Engineer: The target is a DUF4351 domain-containing protein from Nostocales, possibly just one domain of it, and the binder is a 94-residue minibinder.

Target sequence: MELISGFIDTYLRLNATEEQALDTELKQANLVEEEAIMEIVTSWMEKGEQKIVKRQVKRRFNNIDSTLENRIDSLSVEQIENLADAIFDFQSLEDLNNWLDQQN

Starting binder sequence: SSKKELAKAIREVLKEFDDQLDEALDLIDNMFDAMKEAANKNNSPAPPAPPKGSGSSDLDPLLTSLKMKVFKAILKEASKKLPEAIKEIKKASS

The predicted pose of the binder on its target:
């Protein structure tokens, strides 16, 4: 689905812009923990995409165990977006597990 | 007034937006589930279809796109509100 891939690419650019705006504001406020705050924000943005992908996995395959959820939670933003494109071609949870194994 | 208090307050603000995302995703899922159930109760003439290529397979990309658009809208709101919230937290802790 090229439209979904283009949609995810747009999200990446928007997320980087929002991060830069927040980083600028924190620097203007002279906060000592600027880097730690940005890590919190970045982690939160990644979790949102992970939630959506996990929901789609659960809808397609009814449920996933906590081990599989943790593997998805460990993916980078780029990997989550690739998974969002790939999931519609999976026929079983075995395909998902094989895909995740290739991401090591 | 500590660094830990600021980080905690930021996480609490982000939690509110995270809760908004969860509620929106639940509403989207419930809406589509309700639409599927209504179609079944009307004795839809749709024959049994293979899992791949079925109507549900076509709906998965649509659902994902809608959920990503909702997430993007929440992200945009959060990115505008966070600097304001940080200023308020600093003012309250001064």

What is the site like?

Analyst: It is mostly helical. The target offers a hydrophobic stretch including I37, I40, V41, W44, M45 and I52, and a basic one formed by K51, R55 and R59, with Q56 among them. The binder meets it with two helices. All structures here are computed, and every effect on binding is judged from those models rather than measured.

Engineer: Can D18→T + L63→K be regarded as beneficial for engaging the target?

Analyst: No, the pair is predicted to be highly detrimental. In the starting design, D18 on the binder's first helix forms a salt bridge with target K51, and L63 on the second lies against target R59. The variant has no reliable placement. Threonine gives up a charge pair and lysine may repel the arginine, but their effects can't be separated.

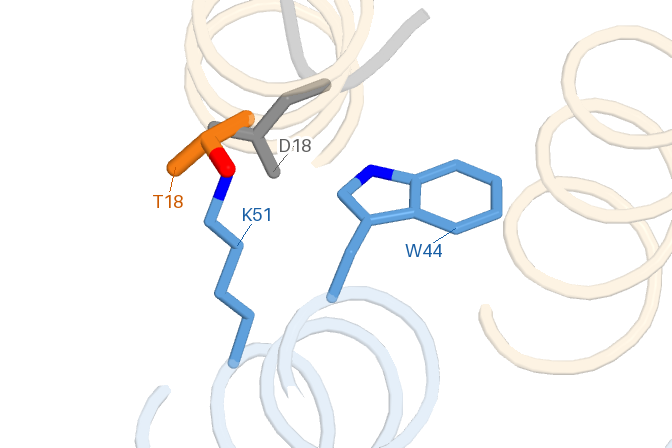
D18→T overlaid on the earlier pose near target W44 and K51, with the old side chain gray, the new one orange and target residues blue, as in every close-up. Each close-up shows one of several predicted models, with close polar atoms joined by dashes; only those that persist from model to model count as bonds in the text.

Engineer: Would F71→V be preferred over the starting design?

Analyst: No, the starting design is predicted to bind far better. The binder's F71, on the second helix, nestles among target Y11, M45, G48, E49 and I52. With valine the complex becomes uncertain, probably because a short, branched side chain can't fill the ring's space.

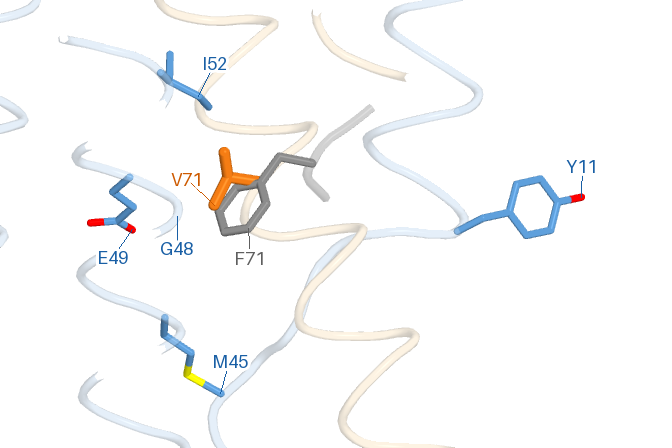
F71→V with target Y11, M45, G48, E49 and I52.

Engineer: Is P61→K a stronger binder?

Analyst: No, it is predicted to be about equivalent. Proline, on the second helix, touches target M1 and F88, while lysine touches I4 and F88. Its long carbon chain seems an adequate substitute against the aromatic ring.

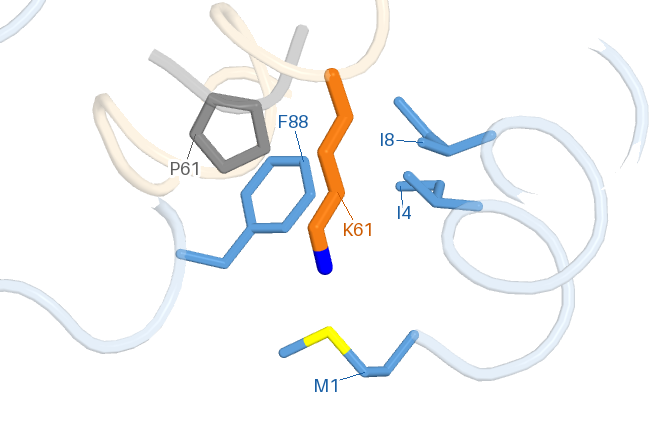
P61→K with target M1, I4, I8 and F88.

Engineer: Does K76→I improve complementarity?

Analyst: No, predicted binding is essentially unchanged. This second-helix lysine only grazes target E18, and isoleucine just brushes target L14, E18 and L22. Elsewhere binder P83 gains target A29 and binder K3 loses target E33. The position looks too peripheral for added hydrophobicity to pay.

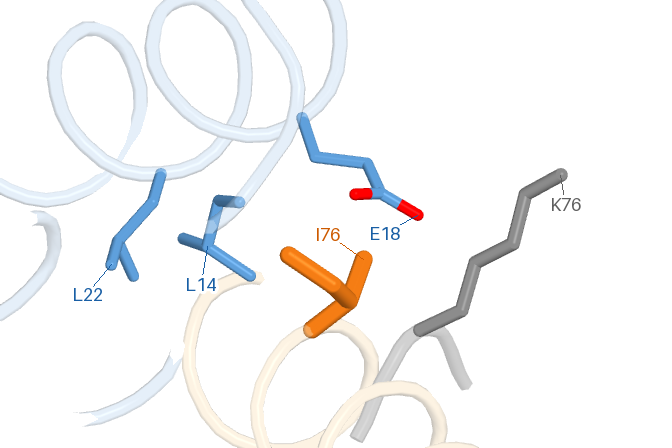
K76→I with target L14, E18 and L22.

Engineer: If we introduce L6→Q + D33→Y, should we expect an improvement?

Analyst: No, expect a decline. On the binder's first helix, L6 rests against target L31 and I37, and D33 pairs with target R59. The variant can't be placed with confidence. It makes a hydrophobic contact polar and removes a complementary charge, and either could be responsible.

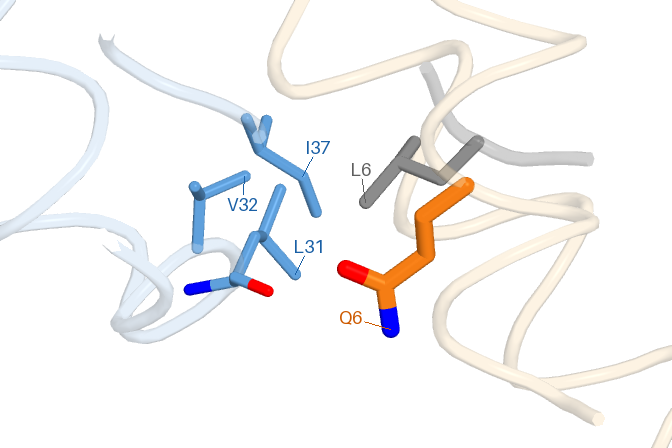
L6→Q with target L31, V32 and I37.

Engineer: Can L6→I be considered beneficial?

Analyst: No, it is inconsequential in the model. Isoleucine keeps the contact with target I37 and drops the one with L31, so a similar aliphatic side chain appears to suffice. The starting design remains our working design.

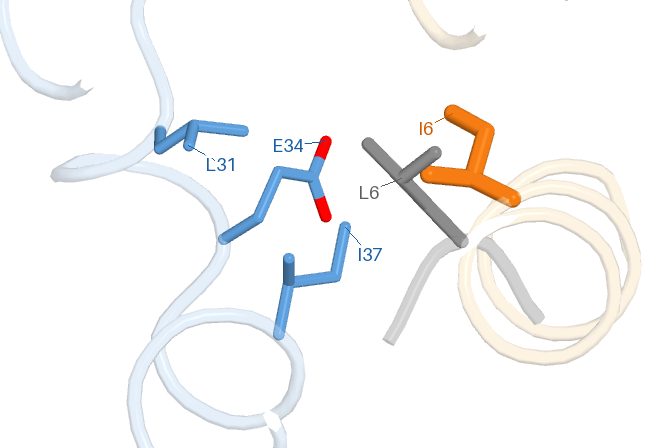
L6→I with target L31, E34 and I37.

Engineer: Would L14→Q be preferred over the working design?

Analyst: Yes, it is predicted to bind better. The first-helix leucine touches target I40, V41 and W44, whereas glutamine keeps only W44, and the binder shifts. Binder I10 now meets target I40, V13 meets W44, and L21 meets K51. Binder K3, L6 and R11 lose target E33, I37 and I40, respectively. The gain may come from the new seating, since glutamine's own contacts don't explain it. L14→Q joins the working design.

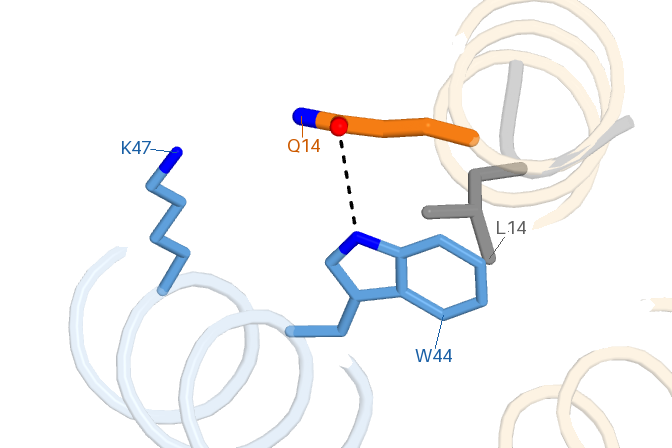
L14→Q with target W44 and K47, the old binder overlaid on the new pose.

Engineer: Is P61→K + T64→Q a stronger binder than that?

Analyst: Yes, stronger by prediction. Binder position 61 touches target F88 either way. T64, on the same helix, hydrogen-bonds to target Q56 and touches F88. Glutamine lies against both and hydrogen-bonds to the backbone of target A84 instead, while binder K67 loses its packing against Q56. Glutamine's longer reach may help. P61→K alone was neutral, but in an earlier design, so the credit stays with the pair. Both carry forward.

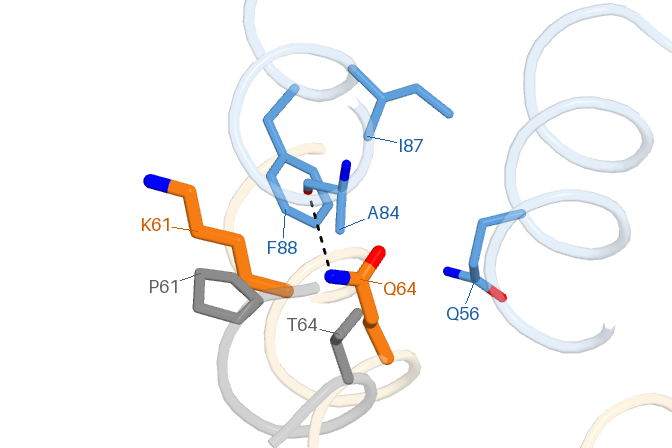
P61→K + T64→Q with target Q56, A84, I87 and F88.

Engineer: Does L25→E improve the fit at the interface?

Analyst: Yes, modelled binding improves. This first-helix leucine lies against target K51, I52 and R55. Glutamate keeps the contacts with I52 and R55 and forms a salt bridge with K51, which plausibly suits such a basic surface better. The pose shifts too. Binder L6 gains target E33 and I37, and binder I10 gains W44, while binder L21 leaves target K51 and binder F32 and L63 leave R59. The working design takes on L25→E.

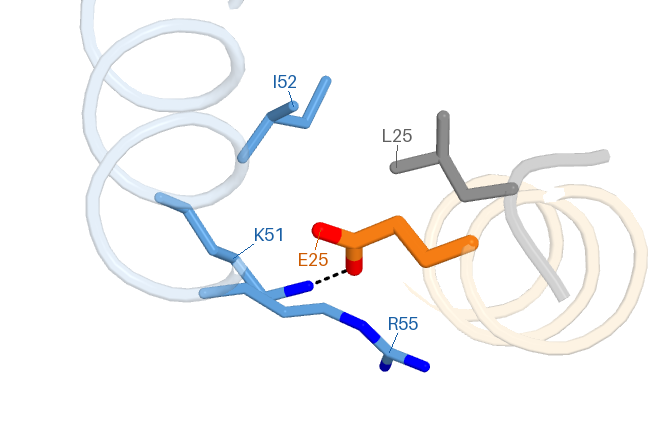
L25→E with target K51, I52 and R55, the old binder overlaid on the new pose.

Engineer: If we introduce F71→N, should the binder improve?

Analyst: No, expect a steep decline. Binder F71 now contacts only target I52, yet asparagine leaves no trustworthy pose. Since valine also fared badly, the position seems to need bulk as well as hydrophobicity, perhaps partly to support the binder's own fold.

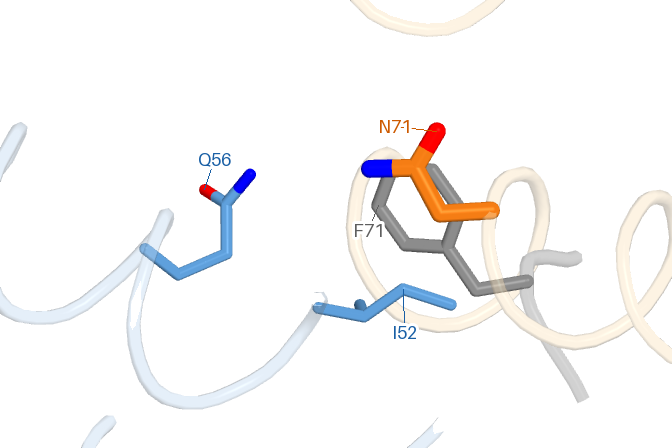
F71→N with target I52 and Q56.

Engineer: Can D29→Y + L75→G be regarded as beneficial?

Analyst: No, it is strongly detrimental in the prediction, with no dependable docking. D29, on the binder's first helix, forms salt bridges with target R55 and R59 and a hydrogen bond with Q56. L75, on the second, covers target M45, E49 and I52. Tyrosine removes the charge, while glycine removes a side chain and tends to destabilize helices. This variant can't apportion the damage.

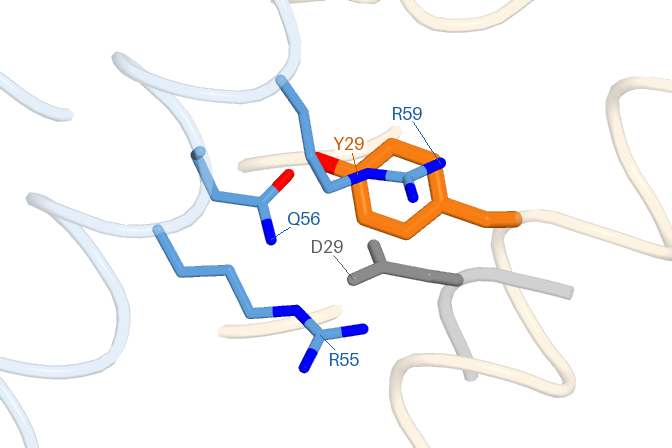
D29→Y overlaid on the earlier pose near target R55, Q56 and R59.

Engineer: Would S56→L be preferred?

Analyst: No, the working design is predicted to bind much better. The serine, on the binder's second helix, has no persistent contact with the target, yet the leucine variant gives no convincing complex. The contacts don't explain this.

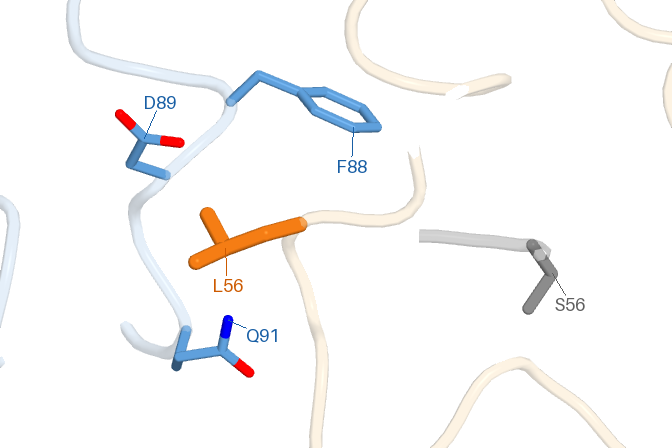
S56→L overlaid on the earlier pose near target F88, D89 and Q91.

Engineer: Is V13→T + D29→Y a stronger binder?

Analyst: No, it is predicted to be far weaker, and its placement is unresolved. Binder V13, on the first helix, touches target W44, and threonine has a similar shape with an added hydroxyl. Tyrosine again removes the charge facing target R55 and R59. That makes it a suspect, though neither mutation is isolated here.

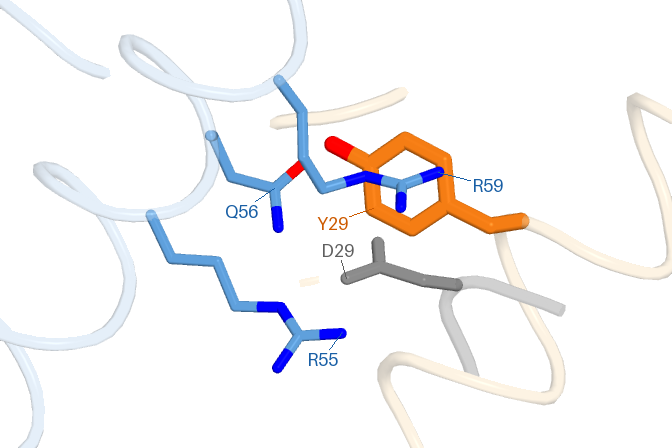
D29→Y, from the variant with V13→T, overlaid on the earlier pose near target R55, Q56 and R59.

Engineer: Does D29→W improve complementarity?

Analyst: No, predicted binding worsens sharply, and no reliable pose emerges. Tryptophan can stack against arginine in principle, but here it apparently can't replace a compact carboxylate linking target R55, Q56 and R59.

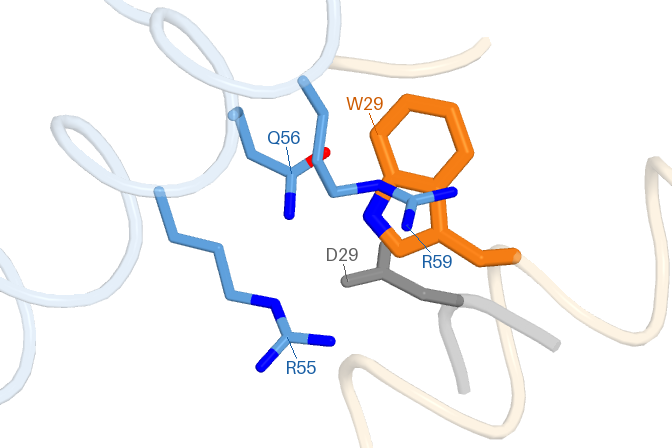
D29→W overlaid on the earlier pose near target R55, Q56 and R59.

Engineer: With D29→Y alone, should we expect an improvement?

Analyst: No, expect a large decline, again without a credible pose. Tyrosine is therefore enough to account for the poor showing of both pairs that contain it, which leaves the effect of L75→G unknown. With both aromatic replacements, the lost charge, the added bulk or both could be the cause.

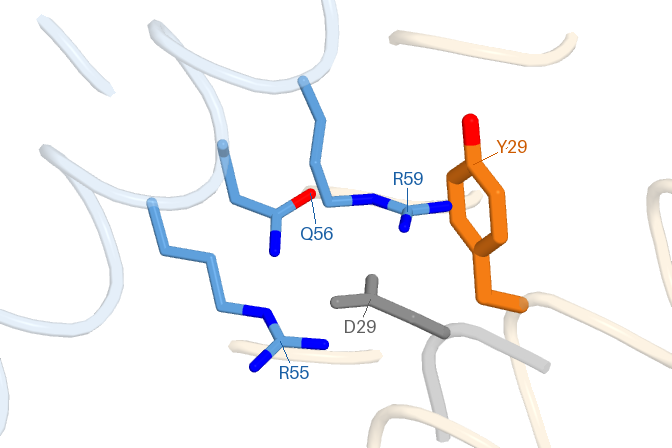
D29→Y alone, overlaid on the earlier pose near target R55, Q56 and R59.

Engineer: Can K8→Y be counted as beneficial?

Analyst: No, its predicted effect is negligible. Neither side chain at this first-helix position keeps a contact with the target, so the ring seems to have nothing to engage. Binder L21 picks up target G48, without evident benefit.

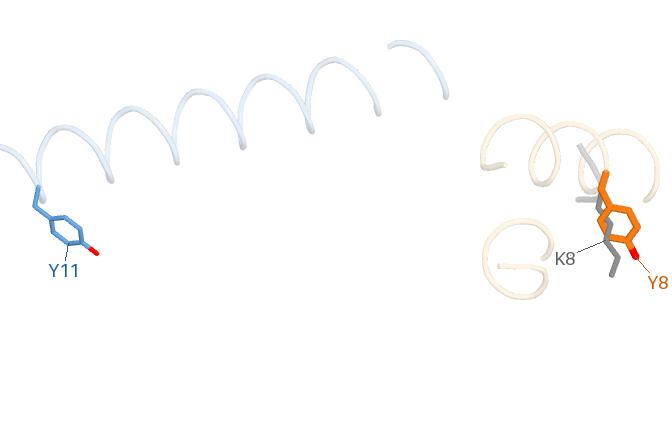
K8→Y with target Y11.

Engineer: Would V13→T alone be preferred over the working design?

Analyst: No, neither is predicted to bind appreciably better. Threonine touches target W44 just as valine does, presumably because their branched shapes match. That further implicates D29→Y in the earlier pair.

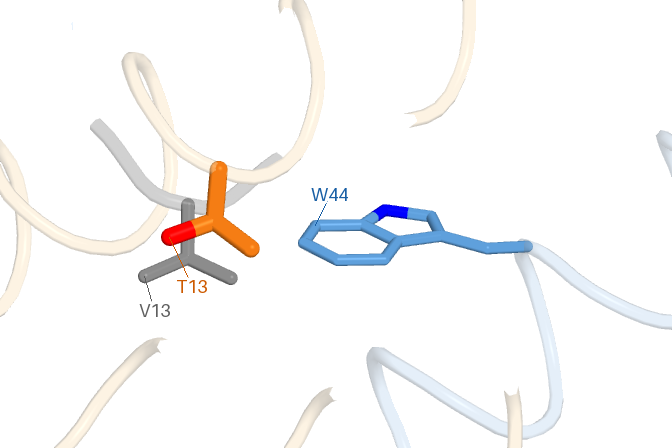
V13→T with target W44.

Engineer: Is S79→V a stronger binder?

Analyst: No, much weaker by prediction. This second-helix serine touches target M45. Valine reaches V41 as well, but the pose shifts. Binder E25 gains a salt bridge with target R55, and binder M68 and L75 gain target Q56 and G48. Meanwhile binder L6 loses target I37, and binder F17 and A78 both lose M45. The larger side chain may pry apart a close fit, at a cost the new contacts don't repay.

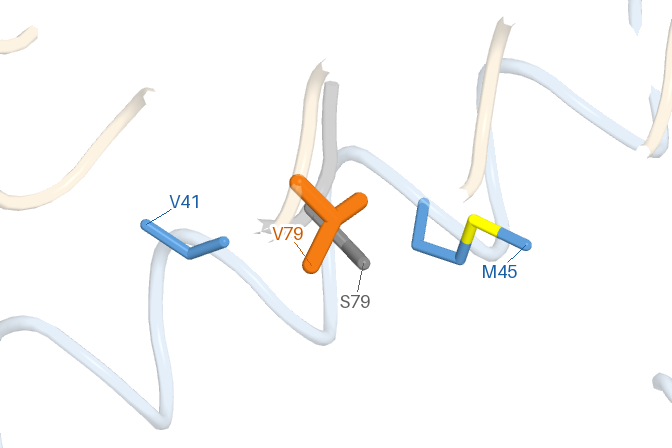
S79→V with target V41 and M45, the old binder overlaid on the new pose.

Engineer: Which design comes out best overall?

Analyst: The working design carrying L14→Q + L25→E + P61→K + T64→Q. It is predicted to bind far better than the start, and its modelled interface is confident.

Final sequence: SSKKELAKAIREVQKEFDDQLDEAEDLIDNMFDAMKEAANKNNSPAPPAPPKGSGSSDLDKLLQSLKMKVFKAILKEASKKLPEAIKEIKKASS

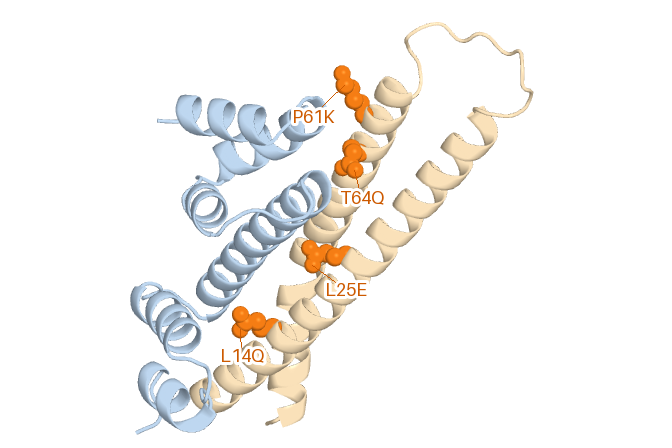
The whole final complex, with the target pale blue, the binder pale orange and the side chains that differ from the start as orange spheres.

Engineer: So what does this target want from a binder?

Analyst: The predictions favor acidic side chains along its basic stretch. Binder D22 and E25 pair with target K51, D26 and D29 with R55, and D29 and D33 with R59. Among these, the evidence is clearest for glutamate at 25 and aspartate at 29.

They also favor close, mostly hydrophobic packing next to it. Binder I10, V13, F17, L82 and I86 surround target W44, where glutamine does better than leucine at binder position 14. Binder M68, F71 and L75 cover target I52, with the large ring preferred at 71, and the small A78 and S79 sit against target M45.

At the edges, binder K61 and Q64 lie against target F88, and binder K61, K87 and K90 pair with target D89, E34 and E33, respectively, though those salt bridges aren't tested individually. In the binder, the models argue against aromatics at 29, smaller side chains at 71, valine at 79 and leucine at 56, and they show no reward for added hydrophobicity at the peripheral positions 8 and 76.